A nanobody against an anti-sigma factor antagonist

The target is an anti-sigma factor antagonist from Mycobacteriales: MTADESGLGPQHFDVIVEWRDQDVVLSVSGELDLVTAPDLSESVALVLEKSPSAVVIDLSDVGFLASAGMSLLASTHQQLGGTAGFAVVADGPATGRPLTLVGLDEVFGIYATVDEALVAIHAGRS

The starting nanobody, numbered sequentially along its chain like the target: QVQLVESGGSLVQPGGSLRLSCAASGRTFILLAIGWFRQAPGKEREFVAAIEIANDATNYADSAKGRFTLSRDNTKNTVYLQMNSLKPDDTAVYYCAAHVIEREPKGVIPYYYWGQGTQVTVSS

Modelled complex:
């Protein structure tokens, strides 16, 4: 892979889907912005077709989170409308801090790990 | 509902400077990004500059780089566009635009809002 010598090489973005029984975890890596949010949106649409009990979006490997990504997270929460549990895994300055600064921590649950997110979702549903 | 109020548009001579401001106000909203577009007569609206609120990342169109500077006052949800070295080609109506999430009784909904515009005229 050859990139521009200015240091503006290709962004590596990926979404890995893992089912845990009826719960789904979407693990995102790279930068989540206007260019890449559509790829995550497509993955979300595909998993929602299977009516999961919980959806966790794991941003642990995301190095940059822009407003387009934040908007997608809010829209996903709204689309679920309580029909499934929803949480975001975000810890540290690239993801957790931006989400808290804009106030999205008051909209959906934000946790440091996937296990914490799933525990919280299932405790609220039991 | 969010309201965007622009101000600062004026007539200036080439080489002059202007500072535009845009204030976002309204009930219970989350501001994600705010910026500026412009439209000259007979031309399409074009992007000028924007700032992401959460991380202060700024983007400038090529026509603005080096001459225009975005800044903001996060205590007032206000952004400023400092425009220096103005040219006749900068003559346009400048629109503020904001990407927000509104908290409504039935959920949170993303919206894009536009101001009414402020006229900038650079006349030789």
């Amino acid at each position: 892979m050859t990139a521009d010598e200015s240091g503006l090489g290709p962004q590596h973005f990926d979404v890995i889907v893992e089912w845990r029984d009826q719960d789904v975890v979407l693990s995102v890596s790279g930068e989540l912005d206007l260019v890449t949010a559509p790829d995550l949106s497509e993955s979300v649409a595909l998993v929602l077709e299977k009516s999961p009990s919980a959806v966790v979006i794991d941003l642990s490997d995301v190095g940059f989170l822009a407003s387009a990504g934040m908007s997608l997270l809010a829209s996903t929460h709204q689309q679920l409308g309580g029909t499934a549990g929803f949480a975001v895994v975000a810890d540290g300055p690239a993801t957790g801090r931006p989400l808290t600064l804009v106030g999205l921590d008051e909209v959906f649950g934000i946790y440091a790990t996937v296990d914490e997110a799933l525990v919280a979702i299932h405790a609220g549903r039991s | 509902q969010v309201q965007l109020v622009e101000s600062g548009g004026s007539l200036v001579q080439p080489g002059g400077s202007l500072r535009l401001s845009c204030a976002a106000s309204g009930r219970t909203f989350i501001l994600l990004a705010i910026g500026w577009f412009r439209q000259a007569p007979g031309k399409e609206r074009e992007f000028v500059a924007a700032i992401e609120i959460a991380n202060d990342a700024t983007n400038y169109a090529d026509s603005a780089k080096g001459r225009f500077t975005l800044s903001r006052d996060n205590t007032k949800n206000t952004v400023y566009l400092q425009m220096n070295s103005l040219k006749p080609d900068d003559t346009a109506v400048y629109y503020c635009a904001a990407h927000v999430i509104e908290r409504e009784p039935k959920g949170v909904i993303p919206y894009y809002y536009w101001g009414q515009g402020t006229q900038v005229t650079v006349s030789s």

All structures and binding changes here are computed predictions, not laboratory measurements.

The first mutant is p.Leu31Ala + p.Ile101Tyr + p.Gly107Asn, compared with the starting design as the reference. The binder's Ile101, in CDR3, rests against target Ala74 and Leu104, while Leu31 and Gly107 only graze target Val102 and Gln78, respectively. The modelled interface deteriorates sharply, leaving no reliable placement for the nanobody. Tyrosine may be too broad for the space Ile101 fills, though the other replacements could share the blame.

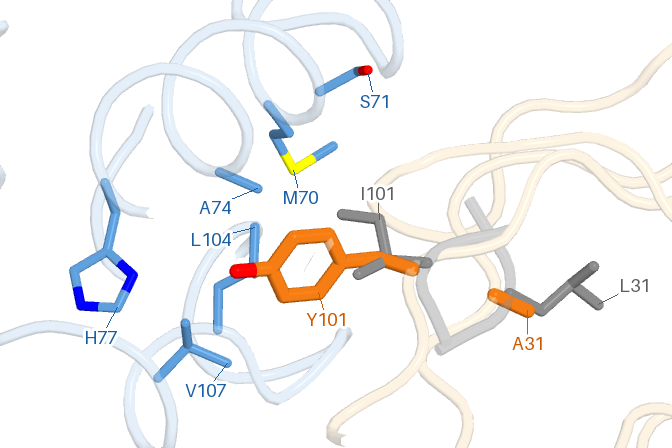
Replacements p.Ile101Tyr and p.Leu31Ala near target Ala74 and Leu104, with old side chains gray, new ones orange and target residues blue. Dashes in these pictures mark polar contacts in a single prediction; some don't hold up in repeat predictions, and the text doesn't count them.

Next comes p.Leu31Tyr + p.Leu32Phe, both in CDR1. Beside the peripheral Leu31, the binder's Leu32 nestles among target Ser67, Met70, Ser71 and Val102. The pair is predicted to be very damaging, and the docking becomes uncertain. Two rigid rings may fit poorly where flexible leucines sat.

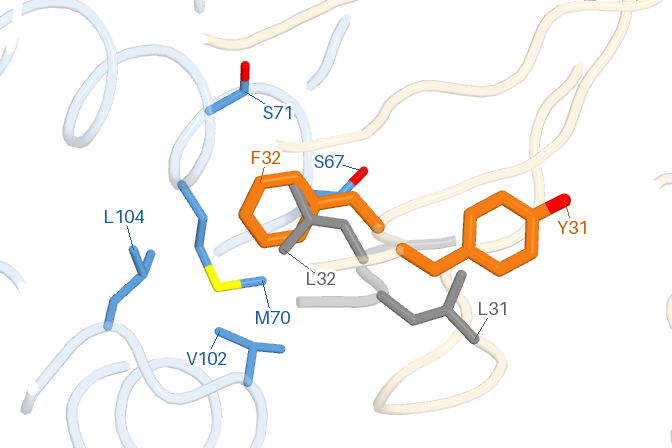
Replacements p.Leu32Phe and p.Leu31Tyr beside target Ser67, Met70, Ser71 and Val102.

In p.Ala54Gly + p.Lys106Gly + p.Gly107Thr, the CDR2 alanine lies against target Met70 and Pro98, and both CDR3 residues skim target Gln78. This mutant is predicted to improve binding and becomes the reference. Gly54 only brushes target Pro98, Leu101 and Val102, and the contacts at binder positions 106 and 107 stay faint. However, the binder's Ile53 now meets target Val102, and its His99 gains a hydrogen bond to target Ser67. Losing a methyl group may let CDR2 settle better, but no replacement is tested alone.

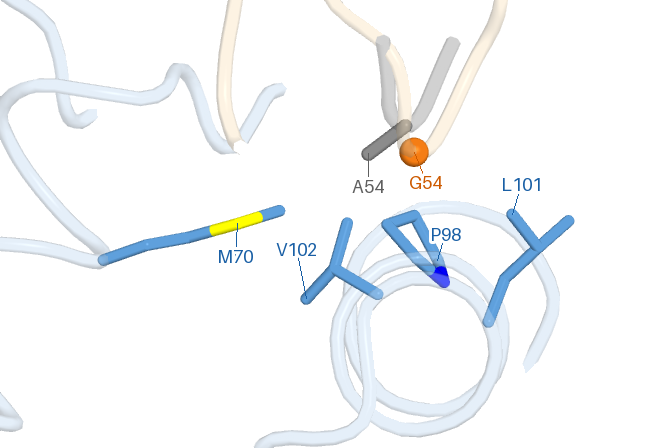
Replacement p.Ala54Gly near target Met70, Pro98, Leu101 and Val102.

The mutant p.Ile30Trp + p.Ile101Tyr alters two isoleucines flanking target Leu104, with Ile30 also touching target Val102 and Ile101 target Ala74. It ranks far worse and yields no trustworthy complex. Tyr101 has now appeared in two collapses, which makes crowding there a reasonable suspicion and leaves the effect of Trp30 unclear.

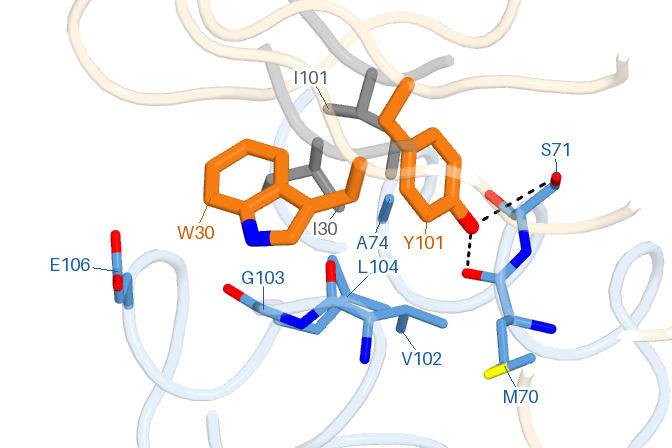
Replacements p.Ile101Tyr and p.Ile30Trp near target Ala74, Val102 and Leu104.

With p.Ile30Lys + p.Ala57Tyr + p.Val108Thr, three separate patches change. The binder's Ile30 covers target Val102 and Leu104, and Ala57 leans on target Phe64. Its Val108 touches target Val107 and hydrogen-bonds through its backbone to target Gln78. Binding is predicted to be severely impaired, with no dependable pose. Lysine and threonine bring charge or polarity to greasy surfaces, and tyrosine may crowd Phe64, so any of them could be responsible.

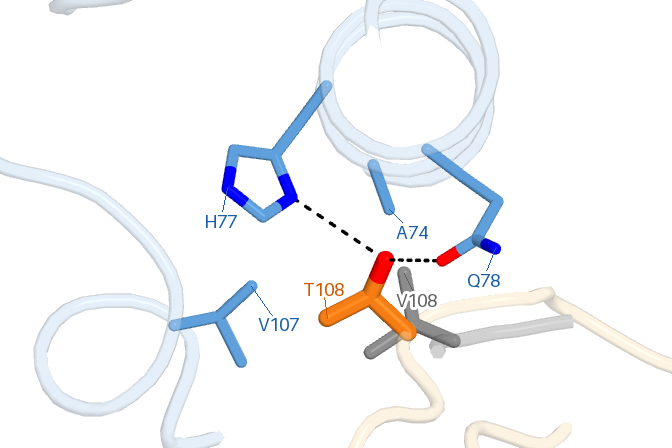
Replacement p.Val108Thr near target Ala74, His77, Gln78 and Val107.

Then comes p.Gly54Val + p.Asn55Val + p.His99Ser. The binder's Gly54 sits lightly by target Pro98, Leu101 and Val102, while Asn55 touches target Phe64 and hydrogen-bonds to the backbone of target Leu65. Its His99 hydrogen-bonds to target Ser67 and Ser71. The combination is predicted to be very harmful, and no convincing arrangement emerges. Branched valines may strain the CDR2 turn, and serine is probably too short to stand in for histidine.

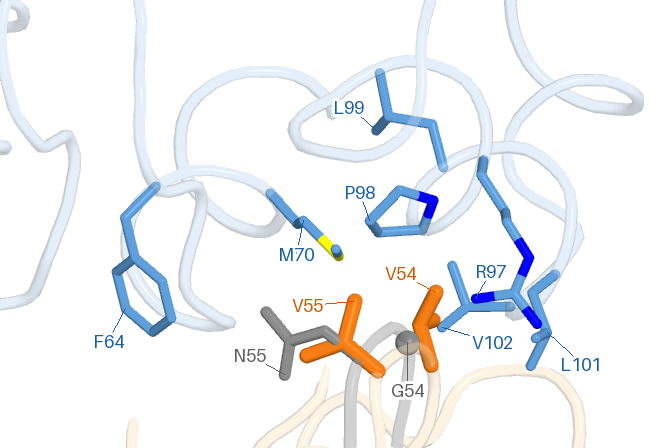
Replacements p.Gly54Val and p.Asn55Val, overlaid on the reference pose, near target Phe64, Met70 and Pro98.

The mutant p.Leu31Ile + p.His99Ser pairs a change at the light contact with target Val102 with replacement of the histidine that bridges target Ser67 and Ser71. It ranks worse. Ile31 behaves much like leucine, but Ser99 makes no lasting contact. The binder's Val108 shifts toward target Ser71, losing its hydrogen bond to Gln78 and its contact with Val107, while the binder's Ile30 picks up target Gly103. The missing histidine bonds are the likeliest cause.

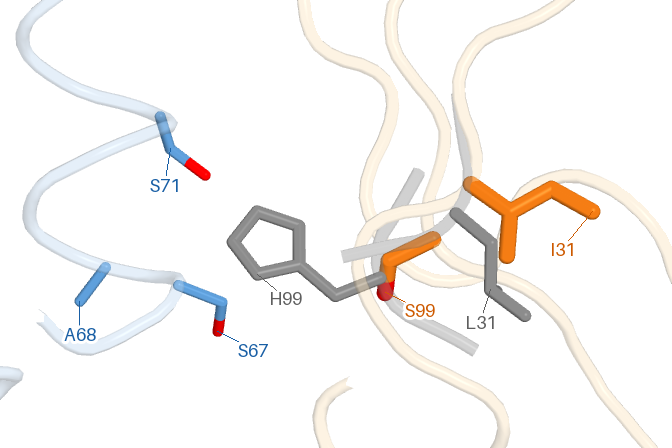
Replacements p.His99Ser and p.Leu31Ile with target Ser67, Ala68 and Ser71.

In p.Ile101Met + p.Val108His, the old isoleucine adjoins target Ala74 and Leu104, and the old valine meets target Val107 and bonds through its backbone to target Gln78. The modelled interface deteriorates greatly. Both new residues keep those contacts, and His108 even adds packing against Gln78, so local contacts explain little. Farther away, the binder's His99 loses its bond to target Ser71 and its Glu52 no longer presses against target Ser67, suggesting that the new shapes disturb how the nanobody sits.

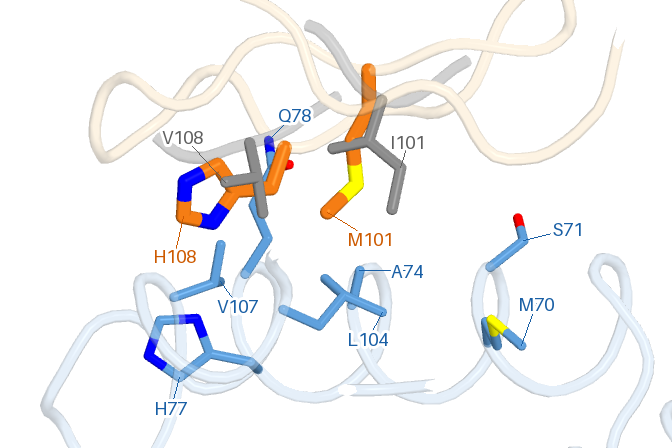
Replacements p.Val108His and p.Ile101Met near target Ala74, Gln78, Leu104 and Val107.

The next mutant is p.Leu32Ile + p.Glu52Arg. The binder's Leu32 lies between the target helices bearing Met70 and Val102. Its Glu52 touches target Ala66 and hydrogen-bonds to both the side chain and backbone of target Ser67. A steep loss of binding is predicted, and the complex cannot be placed with confidence. Ser67 begins a helix, where exposed backbone NH groups typically welcome a carboxylate, and arginine cannot accept such bonds. Isoleucine's different branching may add to the problem.

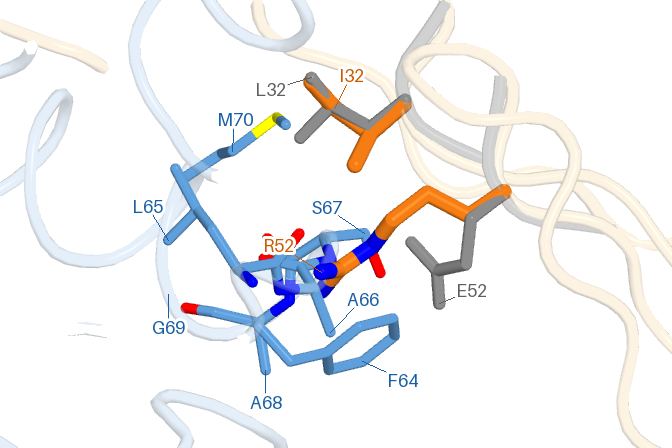
Replacements p.Glu52Arg and p.Leu32Ile, overlaid on the reference pose, near target Ala66, Ser67 and Met70.

The mutant p.Leu31Val + p.Leu32Val + p.His99Arg shortens both CDR1 leucines, which border target Val102, and replaces the histidine bonded to target Ser67 and Ser71. It ranks much worse. Val31 still grazes Val102, but Val32 no longer reaches Ser71, and Arg99 touches Ser67 without bonding to either serine. The binder's Val108 also lets go of target Gln78 and Val107, as it did with Ser99. Histidine may therefore help position the rest of CDR3.

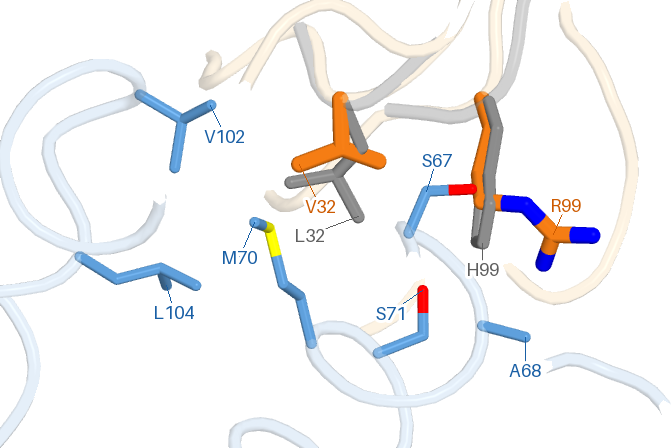
Replacements p.Leu32Val and p.His99Arg near target Ser67, Met70, Ser71 and Val102.

In p.Ile34Val + p.Pro105Gly, neither the CDR1 isoleucine nor the CDR3 proline makes lasting contact with the target. The pair is predicted to be advantageous and is carried into the new reference. The new residues stay clear of the target too, while the binder's Asn55 loses its bond to target Leu65 and its Ile101 loses contact with target Leu104. Contacts do not explain the gain, which might come from altered internal packing or a freer CDR3.

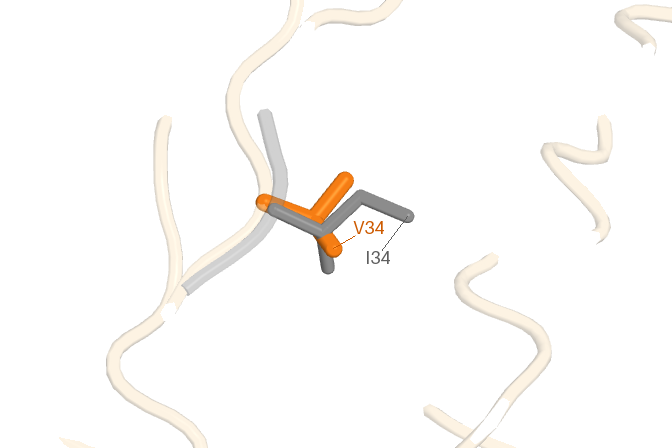
Replacement p.Ile34Val, with no target residue close enough to draw.

With p.Ile30Leu + p.Pro110Ser, the old isoleucine lies on target Val102 and Leu104, and the old CDR3 proline just reaches target Ser71 and Ser75. The predicted damage is large, with no credible docking. Leucine keeps the hydrophobic character, so its shape may matter, or the proline may have been holding CDR3 in a useful conformation.

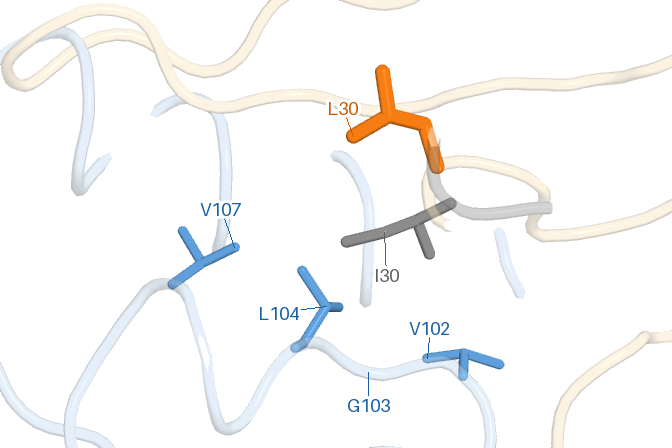
Replacement p.Ile30Leu, overlaid on the reference pose, near target Val102 and Leu104.

Next is p.Leu31Gly + p.Leu32Ile + p.Thr107Ile. The binder's Leu31 and Thr107 make glancing contacts with target Val102 and Gln78, respectively, whereas Leu32 fits against target Ser67, Met70, Ser71 and Val102. The modelled interface deteriorates drastically and its geometry becomes unreliable. Ile32 again accompanies a collapse, hinting that this site needs leucine's shape, although glycine could also loosen CDR1.

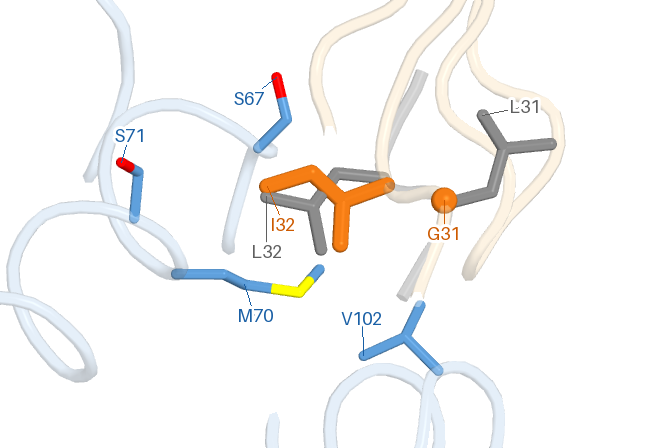
Replacements p.Leu32Ile and p.Leu31Gly near target Ser67, Met70, Ser71 and Val102.

The mutant p.Ile30Asp + p.Leu32Asn changes two CDR1 side chains that together cover target Met70, Val102 and Leu104. It is predicted to impair binding heavily, and the nanobody finds no well-defined position. Burying a charge and an amide against this nonpolar patch would probably cost them their water with little in return.

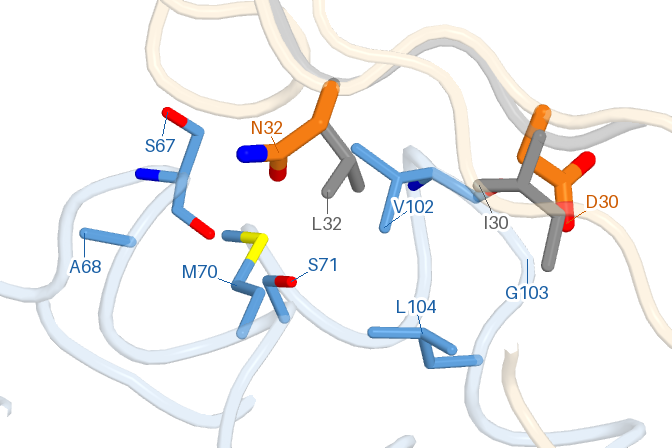
Replacements p.Leu32Asn and p.Ile30Asp, overlaid on the reference pose, near target Met70, Val102 and Leu104.

In p.Ile30Tyr + p.Ile109Thr + p.Tyr111Ala, Ile30 contacts target Val102 and Leu104, and the two CDR3 residues have no consistent target partner. The modelled interface improves, making this mutant the reference. Tyr30 leaves Val102, stretches across target Gly103, Leu104, Glu106 and Val107, and hydrogen-bonds to Glu106. Thr109 and Ala111 stay off the target, but the binder's Thr107 now presses against target Gln78 and its Val108 reaches target Ala74. The binder's Arg103 loses contact with target Val107 and its salt bridge to Glu106, though it bonds to that residue's backbone. Tyrosine's ring and hydroxyl plausibly suit this partly greasy, partly charged edge, but the CDR3 replacements may contribute.

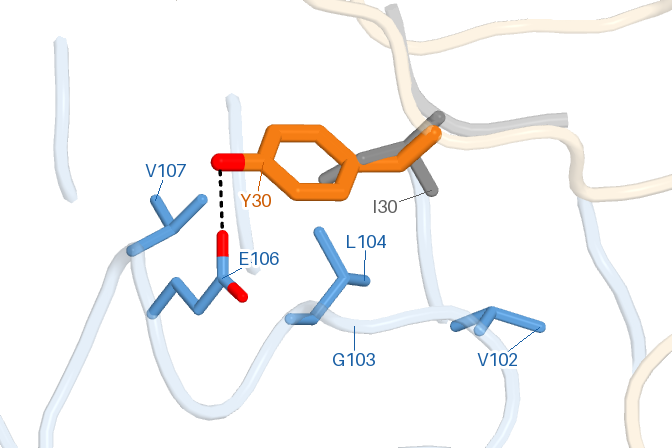
Replacement p.Ile30Tyr near target Gly103, Leu104, Glu106 and Val107.

That mutant is the best overall, ranking far better than the start with a confidently predicted interface. It carries p.Ile30Tyr + p.Ile34Val + p.Ala54Gly + p.Pro105Gly + p.Lys106Gly + p.Gly107Thr + p.Ile109Thr + p.Tyr111Ala.

Its sequence is: QVQLVESGGSLVQPGGSLRLSCAASGRTFYLLAVGWFRQAPGKEREFVAAIEIGNDATNYADSAKGRFTLSRDNTKNTVYLQMNSLKPDDTAVYYCAAHVIEREGGTVTPAYYWGQGTQVTVSS

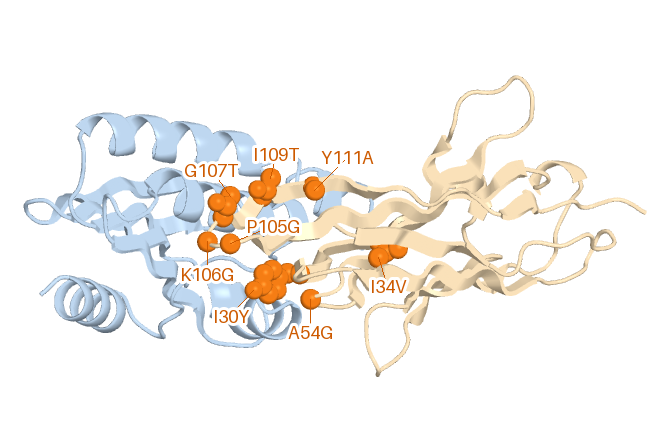
The final complex, with the target pale blue, the binder pale orange and side chains that differ from the start as orange spheres.

For this target, the predictions favor a polar anchor beside well-fitted hydrophobic contacts. The anchor is the binder's Glu52, a hydrogen-bond acceptor for target Ser67, together with His99, which spans target Ser67 and Ser71. Leucine at binder position 32 fills the space by target Met70 and Val102, and tyrosine at 30 both covers target Leu104 and bonds to target Glu106. Branched aliphatic residues at binder positions 53, 101 and 108 suit target Val102, Ala74 and Val107, respectively, with the backbone at 108 bonding to target Gln78. Small residues are favored at binder positions 54 and 57.

The predictions argue against replacing the binder's Leu32, Glu52 or His99, putting charge at position 30, or placing larger side chains at 101 and 108, and they suggest caution with Pro110. Because every mutant combines replacements, these preferences remain inferences.